# An antibody Fv against a Rap1a domain protein

A tryptophan at the end of a short helical stretch marked the site, followed directly by a loop of aspartate, lysine and glutamine. The target was a Rap1a immunity protein domain-containing protein from Sphingomonas glacialis, possibly a single domain of it. All structures and binding outcomes described here were computer predictions rather than measurements.

Target sequence: MLATICAEAHDEARRADFCTGYVLATYDTLAINGFICPNPNSSTDQVMALARRRLADHPEDWDKQPSYVLSATFKKVFPCKR

Starting Fv: VH: QVQLVQSGAEVRKPGASVTVSCKTSGYIFLDDLMVWVRQAPGQGLEWMGVINPAAGASYFAQKFKGRVTLTRDTSTSTVFMELSSLRSDDTAIYYCARISIYIGPGGHTIYQVFWGQGTLVTVSS VL: DIVMTQSPLSLPVTPGEAASISCRSSQSLVHESGNTYLDWYLQKPGQSPQLLIYLVSNRATGVPHRFSGSGSGTEFTLKISRVEAEDVGVYYCMQRYGTRTFGQGTKVEIK

Here is the predicted structure of the unmutated complex.
Amino acid sequence: MLATICAEAHDEARRADFCTGYVLATYDTLAINGFICPNPNSSTDQVMALARRRLADHPEDWDKQPSYVLSATFKKVFPCKR
Amino acid sequence: QVQLVQSGAEVRKPGASVTVSCKTSGYIFLDDLMVWVRQAPGQGLEWMGVINPAAGASYFAQKFKGRVTLTRDTSTSTVFMELSSLRSDDTAIYYCARISIYIGPGGHTIYQVFWGQGTLVTVSS
Amino acid sequence: DIVMTQSPLSLPVTPGEAASISCRSSQSLVHESGNTYLDWYLQKPGQSPQLLIYLVSNRATGVPHRFSGSGSGTEFTLKISRVEAEDVGVYYCMQRYGTRTFGQGTKVEIK
């Protein structure tokens, strides 16, 4: 479950790599399909910080499917122009 | 095989504290959430809180804030629930449960909950 | 807190007949992600609870197809198409939108 793997109490490089891969894959897929419109200056570190904060600040969402939670979050932060 | 084994029944007086343990096996302890639910005699289920074992972070129902503490020991794959300032209406069976969520065949989300056997806590004078 | 209200609270049934349990929430359970966070649990006599249905209509692993869930927003229904003796117990709806809360339970008994 992503909330446990992305936890800030760091335990292993394997978990950090899995968290990064999952979050960035969700982000890139949304961007490629036009569901979000990233700022050209957005960094990987900013995307990861956004995802980790969302999970930490909303424990009611820890047991929700993480791609859906991340998708909703990224759509709010990176809306496409109307 | 996923198993959750809880500590044995407890008797306490009002004002005391109690700790119930929940030991897990069969899966990676830090990958899943652990929840606590209680049930007073003849009553319904009541959700108490959740711990994220990797972070040690917890989240509680408002009713239990300030009285419940969830901790874990990663070396023994065990979660501990401590309830303080006990009252007679805290008499209940306390269940731990493990929440697992993953993507199954065909891209469907699979949501699973595995339960401990329950621990009776009796609070009486 | 989101209040979950079940009806009926007691449901005597004849084996082989259908049963229906209703659950209403005090607010919409539709999350910003698009999912509706309503689950159903069964507690058989003397046992720990077990998950039956998650996200309104998805059967949990090992749950027979005679169990089905439906509903939207604030109103939800669990149906058992043909009740068997092993289906006796207390059925709970639970919202997983916010801080979890259970309904009062519906006790299903064989007549």

Residues are numbered sequentially along each chain. HC and LC mark the binder's heavy and light chains, and unprefixed residues belong to the target. Each variant was built on the template, the best design up to that point.

Initially, the HC covered Trp62 and the target's N-terminus, while the LC reached from Glu60 to the helix bearing Tyr68. The chains met over Asp63 and Lys64.

## The Trp62 patch and the Asp63 loop

After HC L33W, A55L, I101V and T109S, the predicted affinity for the target was lower. HC Leu33 in CDR-H1 had nestled against Met1, Thr4, Trp62 and Asp63, HC Ala55 had grazed Ala7 and Ala9, and HC Ile101 and HC Thr109 had both met Gln65. The variant had no reliable docking position. Tryptophan may have crowded the leucine's space, but no mutation could be singled out.

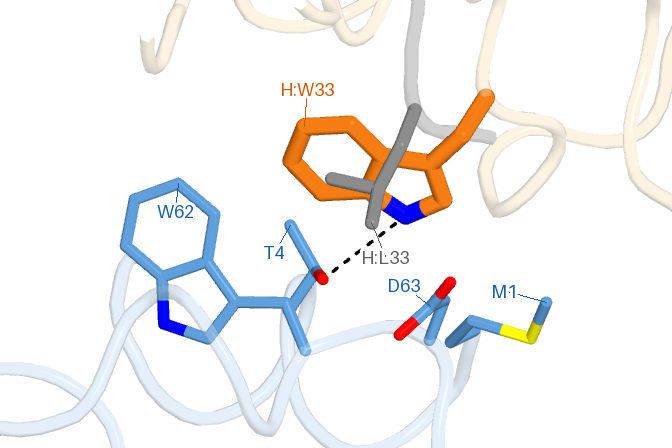
HC L33W beside Met1, Thr4, Trp62 and Asp63, with the old side chain gray, the new one orange and target residues blue. The close-ups each come from a single predicted structure, whose polar contacts are dashed; the text goes by what most predictions agree on, which may be fewer bonds.

Carrying LC R96N, the binder was predicted to bind worse than the template. LC Arg96 in CDR-L3 had rested against Asp63 and hydrogen-bonded to its backbone, while its own backbone bonded to Lys64. With asparagine, no dependable complex emerged, suggesting that a short, neutral amide could not replace arginine's long reach.

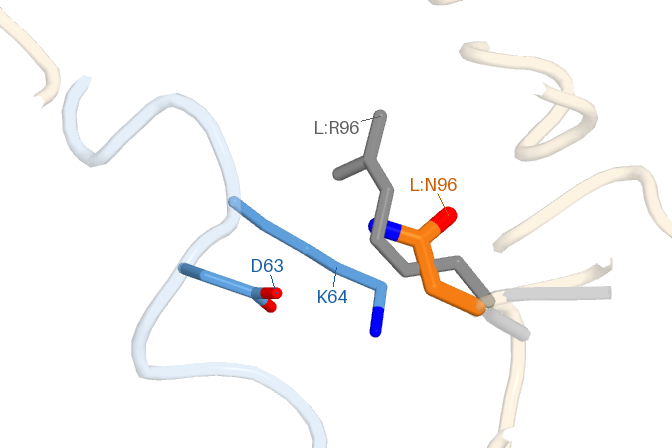
LC R96N beside Asp63 and Lys64.

HC D31E, Y59L and S100G with LC Y97N yielded a binder computed to be equivalent to the template. HC Glu31 kept the backbone hydrogen bonds to Met1 and Thr4, but traded aspartate's salt bridge with Arg15 for contact with Ile5. HC Leu59 still covered Pro59 and Glu60, HC Gly100 remained peripheral, and LC Asn97 retained the backbone bond to Lys64. The Arg15 bridge was apparently dispensable in this combination.

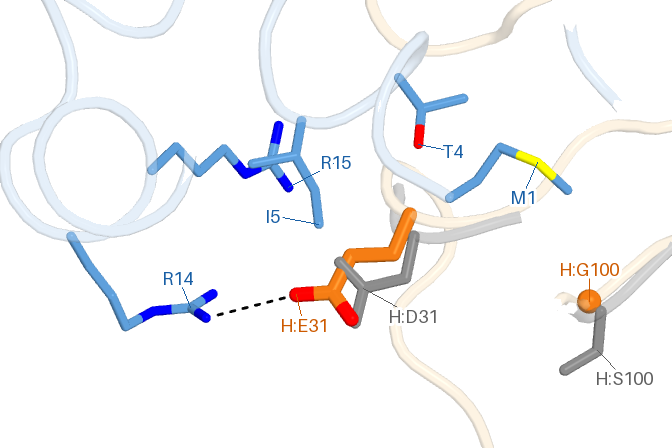
HC D31E and S100G with Met1, Thr4, Ile5, Arg14 and Arg15.

After LC R96K, the modelled affinity fell. Lysine preserved the charge and the backbone bond to Lys64, but lost the hydrogen bond and packing at Asp63, and HC Tyr111 also stopped packing there. Charge alone seemed insufficient, perhaps because arginine's flat guanidinium group offers hydrogen bonds in directions that lysine cannot match.

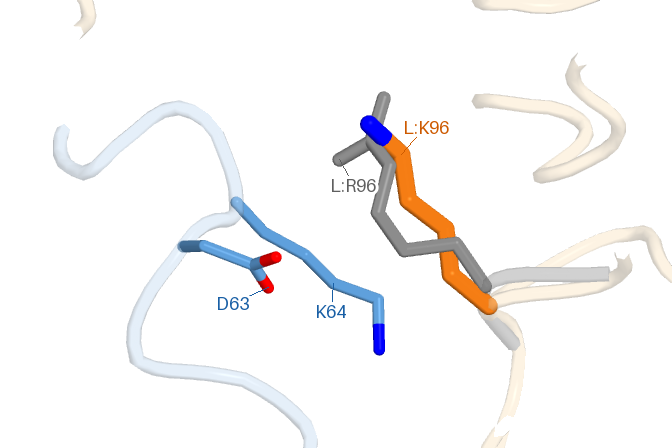
LC R96K beside Asp63 and Lys64.

Carrying HC D32N and H108R with LC N35I and Y97H, the binder was expected to bind like the template. The HC positions had little or no target contact before or after. LC Ile35 lay against Tyr68 as asparagine had, and LC His97 kept the bond to Lys64, which used the backbone and so needed no particular side chain.

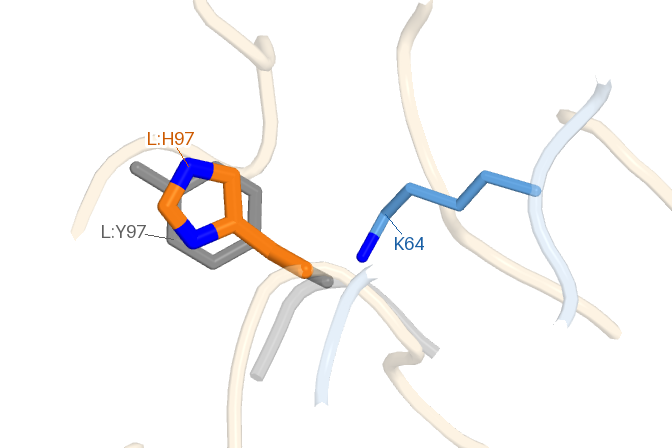
LC Y97H beside Lys64.

HC L33K yielded a far looser binder in the prediction. Leucine's contacts with Met1, Thr4, Trp62 and Asp63 gave way to an unsettled complex. Although Asp63 offered an opposite charge, lysine probably paid heavily for burying its amino group among mostly nonpolar neighbors. The starting design remained the template.

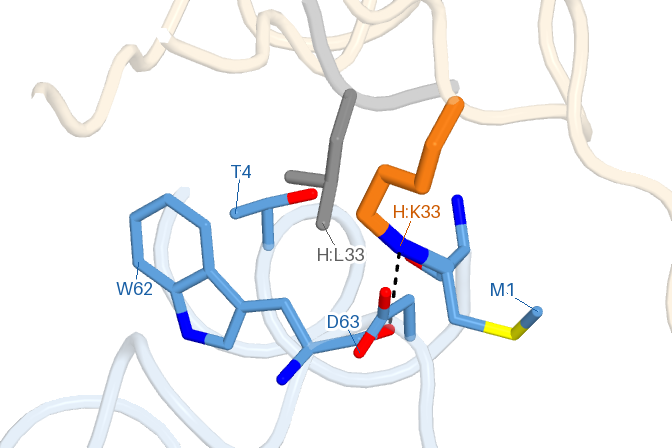
HC L33K among Met1, Thr4, Trp62 and Asp63.

## Gln65, Pro66 and the Tyr68 helix

After HC I28T, S58T and T109W with LC S33D, the predicted affinity was higher, and all four mutations entered the template. HC Trp109 in CDR-H3 extended threonine's contact with Gln65 to Pro66, and LC Arg96 gained a salt bridge with Asp63. LC Asp33 met Tyr68 as serine had, while HC Thr28 and HC Thr58 made little or no contact. An indole against a proline ring was a plausible source of the gain, though it was never tested alone.

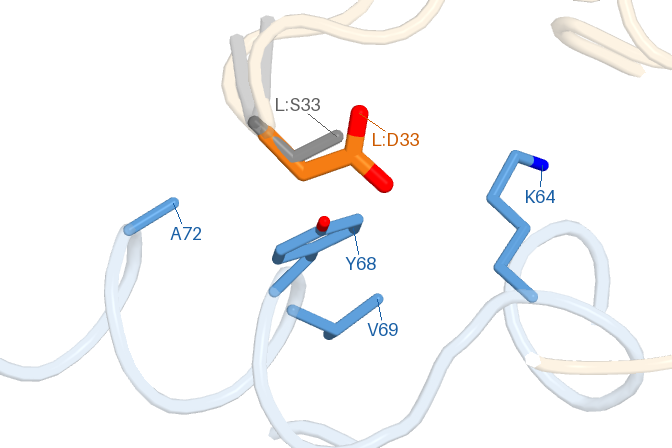
LC S33D with Lys64, Tyr68, Val69 and Ala72.

Carrying LC N35V, the binder was modelled to bind like the new template, which was retained. Valine in CDR-L1 took over asparagine's contact with Tyr68. Together with the earlier isoleucine, this suggested that the ring accepted polar and nonpolar neighbors alike.

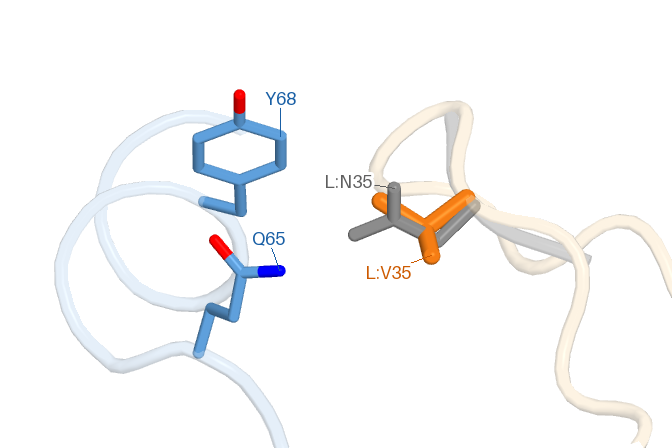
LC N35V near Gln65 and Tyr68.

HC Y59H and Y111H with LC D33I and R96Y yielded a predicted looser binder. LC Ile33 added Lys64 and Val69 to its Tyr68 contact, but HC His59 kept only Pro59, losing Glu60. HC His111 bonded to Gln65 instead of Asp63, and LC Tyr96 packed on Asp63 without arginine's salt bridge or hydrogen bond to it. Stripping polar partners from that aspartate probably outweighed the added packing.

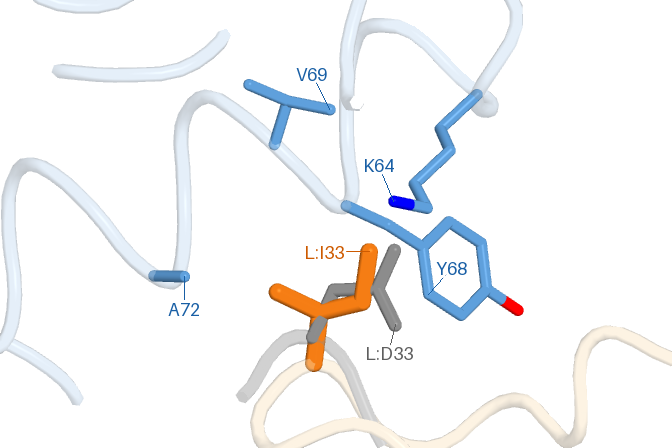
LC D33I with Lys64, Tyr68, Val69 and Ala72.

## The charged flanks and Lys64

After HC D31M, A54Y and I101L with LC E32L, the computed affinity dropped. HC Met31 lay against Ile5, giving up the Arg15 salt bridge and the backbone bond to Thr4. HC Tyr54 reached Ile5 and Arg15 instead of Thr4, and HC Leu101 exchanged Asp63 for Gln65. LC Leu32 still touched Ala72 but could not pair with Arg54 and Lys76. Removing acids from both basic flanks was a likely cost, although the individual effects were not separated.

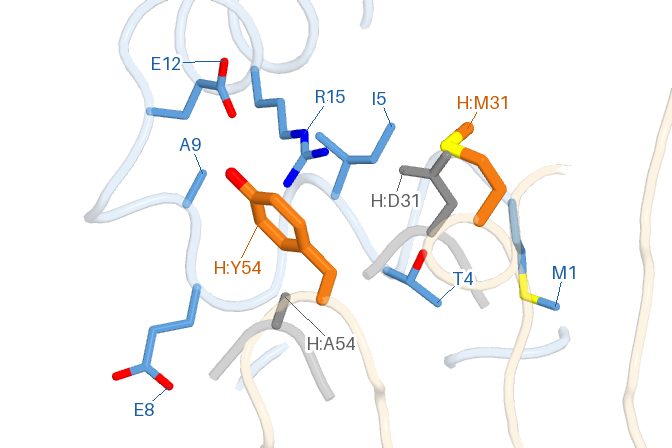
HC A54Y and D31M with Met1, Thr4, Ile5, Glu8 and Arg15.

Carrying LC R96Y alone, the binder was predicted to bind far worse than the template. Only the backbone bond to Lys64 survived at this position. HC Tyr111 lost its packing on Asp63, and LC Arg100 its hydrogen bond to the Glu60 backbone. As with asparagine and lysine, the result implied that arginine's shape and charge together organized this region.

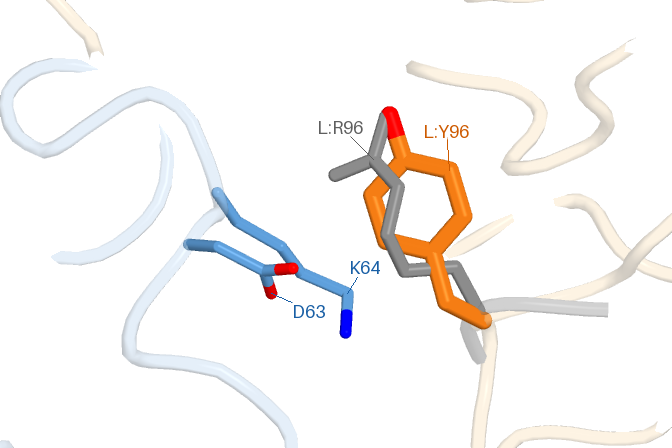
LC R96Y beside Asp63 and Lys64.

LC Y97D yielded a binder equivalent to the template in the model and was not kept. The backbone bond to Lys64 persisted, as it had with asparagine and histidine, and aspartate formed no salt bridge with that lysine. LC Arg96 lost its packing on Asp63, as in the other neutral variants, so that contact seemed less important than its polar bonds.

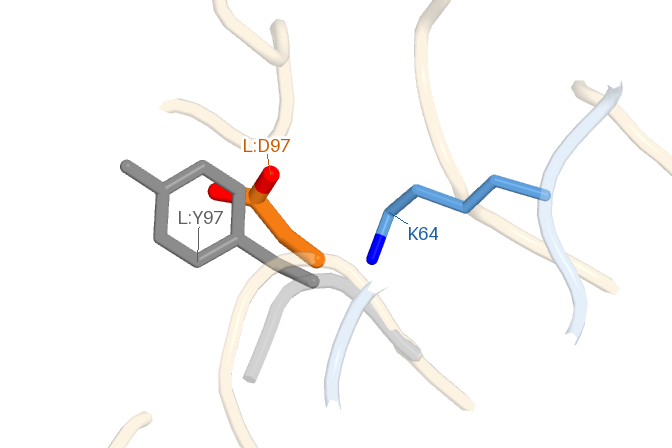
LC Y97D beside Lys64.

After HC D32R and T58N with LC Y37S and G98T, the predicted affinity was far lower. The HC positions stayed marginal, and LC Thr98 only brushed Glu60, as glycine had. LC Ser37, however, hardly reached Lys64, against which tyrosine had packed. The hydrogen bonds from LC Tyr97 to Lys64 and from LC Arg100 to Glu60 also disappeared. Losing the ring, or constraining CDR-L3 by replacing its glycine, might have displaced the loop.

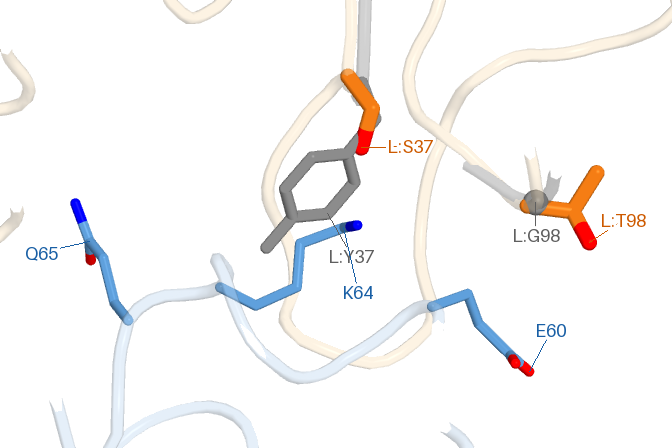
LC Y37S and G98T with Glu60, Lys64 and Gln65.

## CDR-H3 and the Pro59 edge

Carrying HC I101M, the binder was expected to bind better, and it became the template. Methionine kept isoleucine's contacts with Met1 and Asp63 but left Lys64. Nearby, HC Ile103 reached Phe18, the HC Gly107 backbone bonded to Ser67, and HC Trp109 shifted from Gln65 to Met1, while HC Asn52 lost its bond to Ala3. The flexible, unbranched side chain probably let CDR-H3 settle across more of the target.

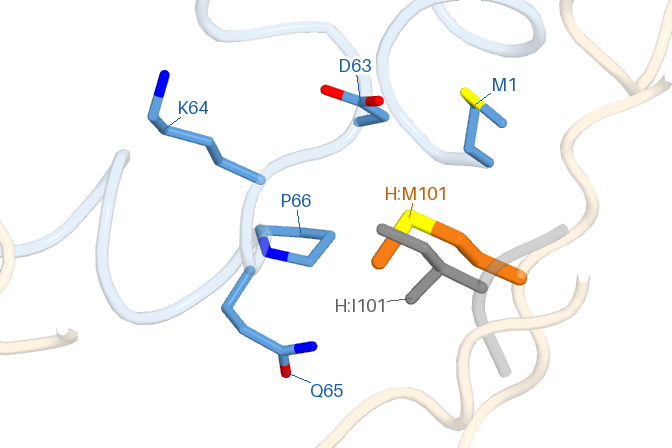
HC I101M with Met1, Asp63, Lys64, Gln65 and Pro66.

HC Q112E yielded a looser binder by prediction and was dropped. Neither side chain made steady contact with the target, yet the newly acquired CDR-H3 contacts with Phe18, Ser67 and Met1 vanished and several older ones returned. The added charge may have acted indirectly, through the loop's conformation.

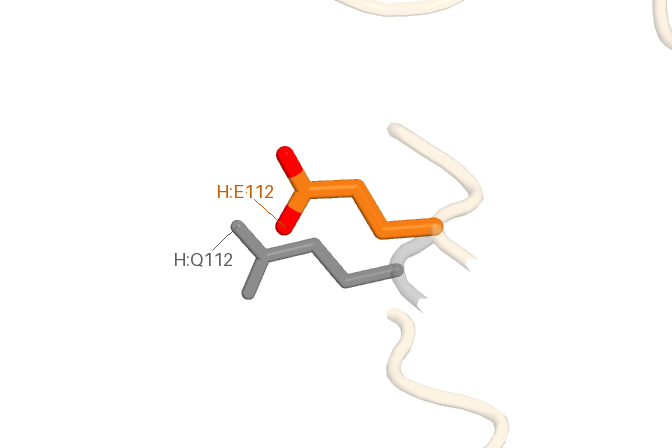
HC Q112E, with no target residue close enough to be drawn.

After HC Y59W, the predicted affinity rose, and the mutation was kept. Tryptophan in CDR-H2 covered Pro59 and Glu60 just as tyrosine had, and the salt bridge between LC Arg96 and Asp63, which had lapsed in the template, reappeared. The broader ring may have seated this edge more firmly, though the unchanged local partners did not explain the gain.

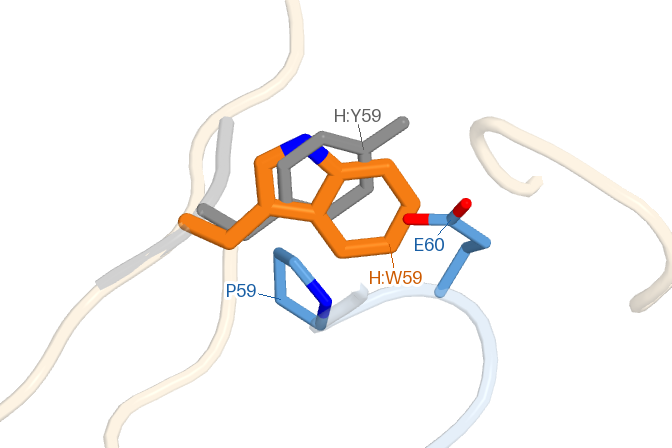
HC Y59W beside Pro59 and Glu60.

## The assembled interface

This last variant was the best overall, with a confidently modelled interface and far better predicted binding than the start. It carried HC I28T, S58T, Y59W, I101M and T109W with LC S33D.

Final Fv: VH: QVQLVQSGAEVRKPGASVTVSCKTSGYTFLDDLMVWVRQAPGQGLEWMGVINPAAGATWFAQKFKGRVTLTRDTSTSTVFMELSSLRSDDTAIYYCARISMYIGPGGHWIYQVFWGQGTLVTVSS VL: DIVMTQSPLSLPVTPGEAASISCRSSQSLVHEDGNTYLDWYLQKPGQSPQLLIYLVSNRATGVPHRFSGSGSGTEFTLKISRVEAEDVGVYYCMQRYGTRTFGQGTKVEIK

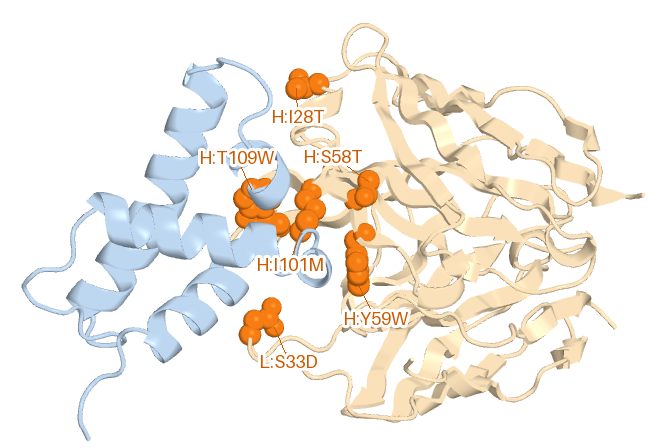
The whole final complex, with the target pale blue, the binder pale orange and side chains that differ from the start shown as orange spheres.

The predictions favored a polar center surrounded by nonpolar packing. Asp63 was best served by arginine at LC 96, accompanied by HC Tyr111 and LC Arg100, while HC Leu33 fitted among Met1, Thr4 and Trp62. Methionine was favored at HC 101 and tryptophan at HC 59. In the final model, HC Ile103 and HC Trp109 covered Phe18 and Tyr22, with the tryptophan also hydrogen-bonding to Tyr22.

Less directly, the predictions supported keeping LC Tyr37 against Lys64 and acids at HC 31 and LC 32, facing the basic flanks. LC 35 and LC 97 tolerated varied side chains. The changes to avoid were replacing LC Arg96, even with lysine, placing lysine at HC 33, and putting glutamate at HC 112, despite its lack of steady contact with the target.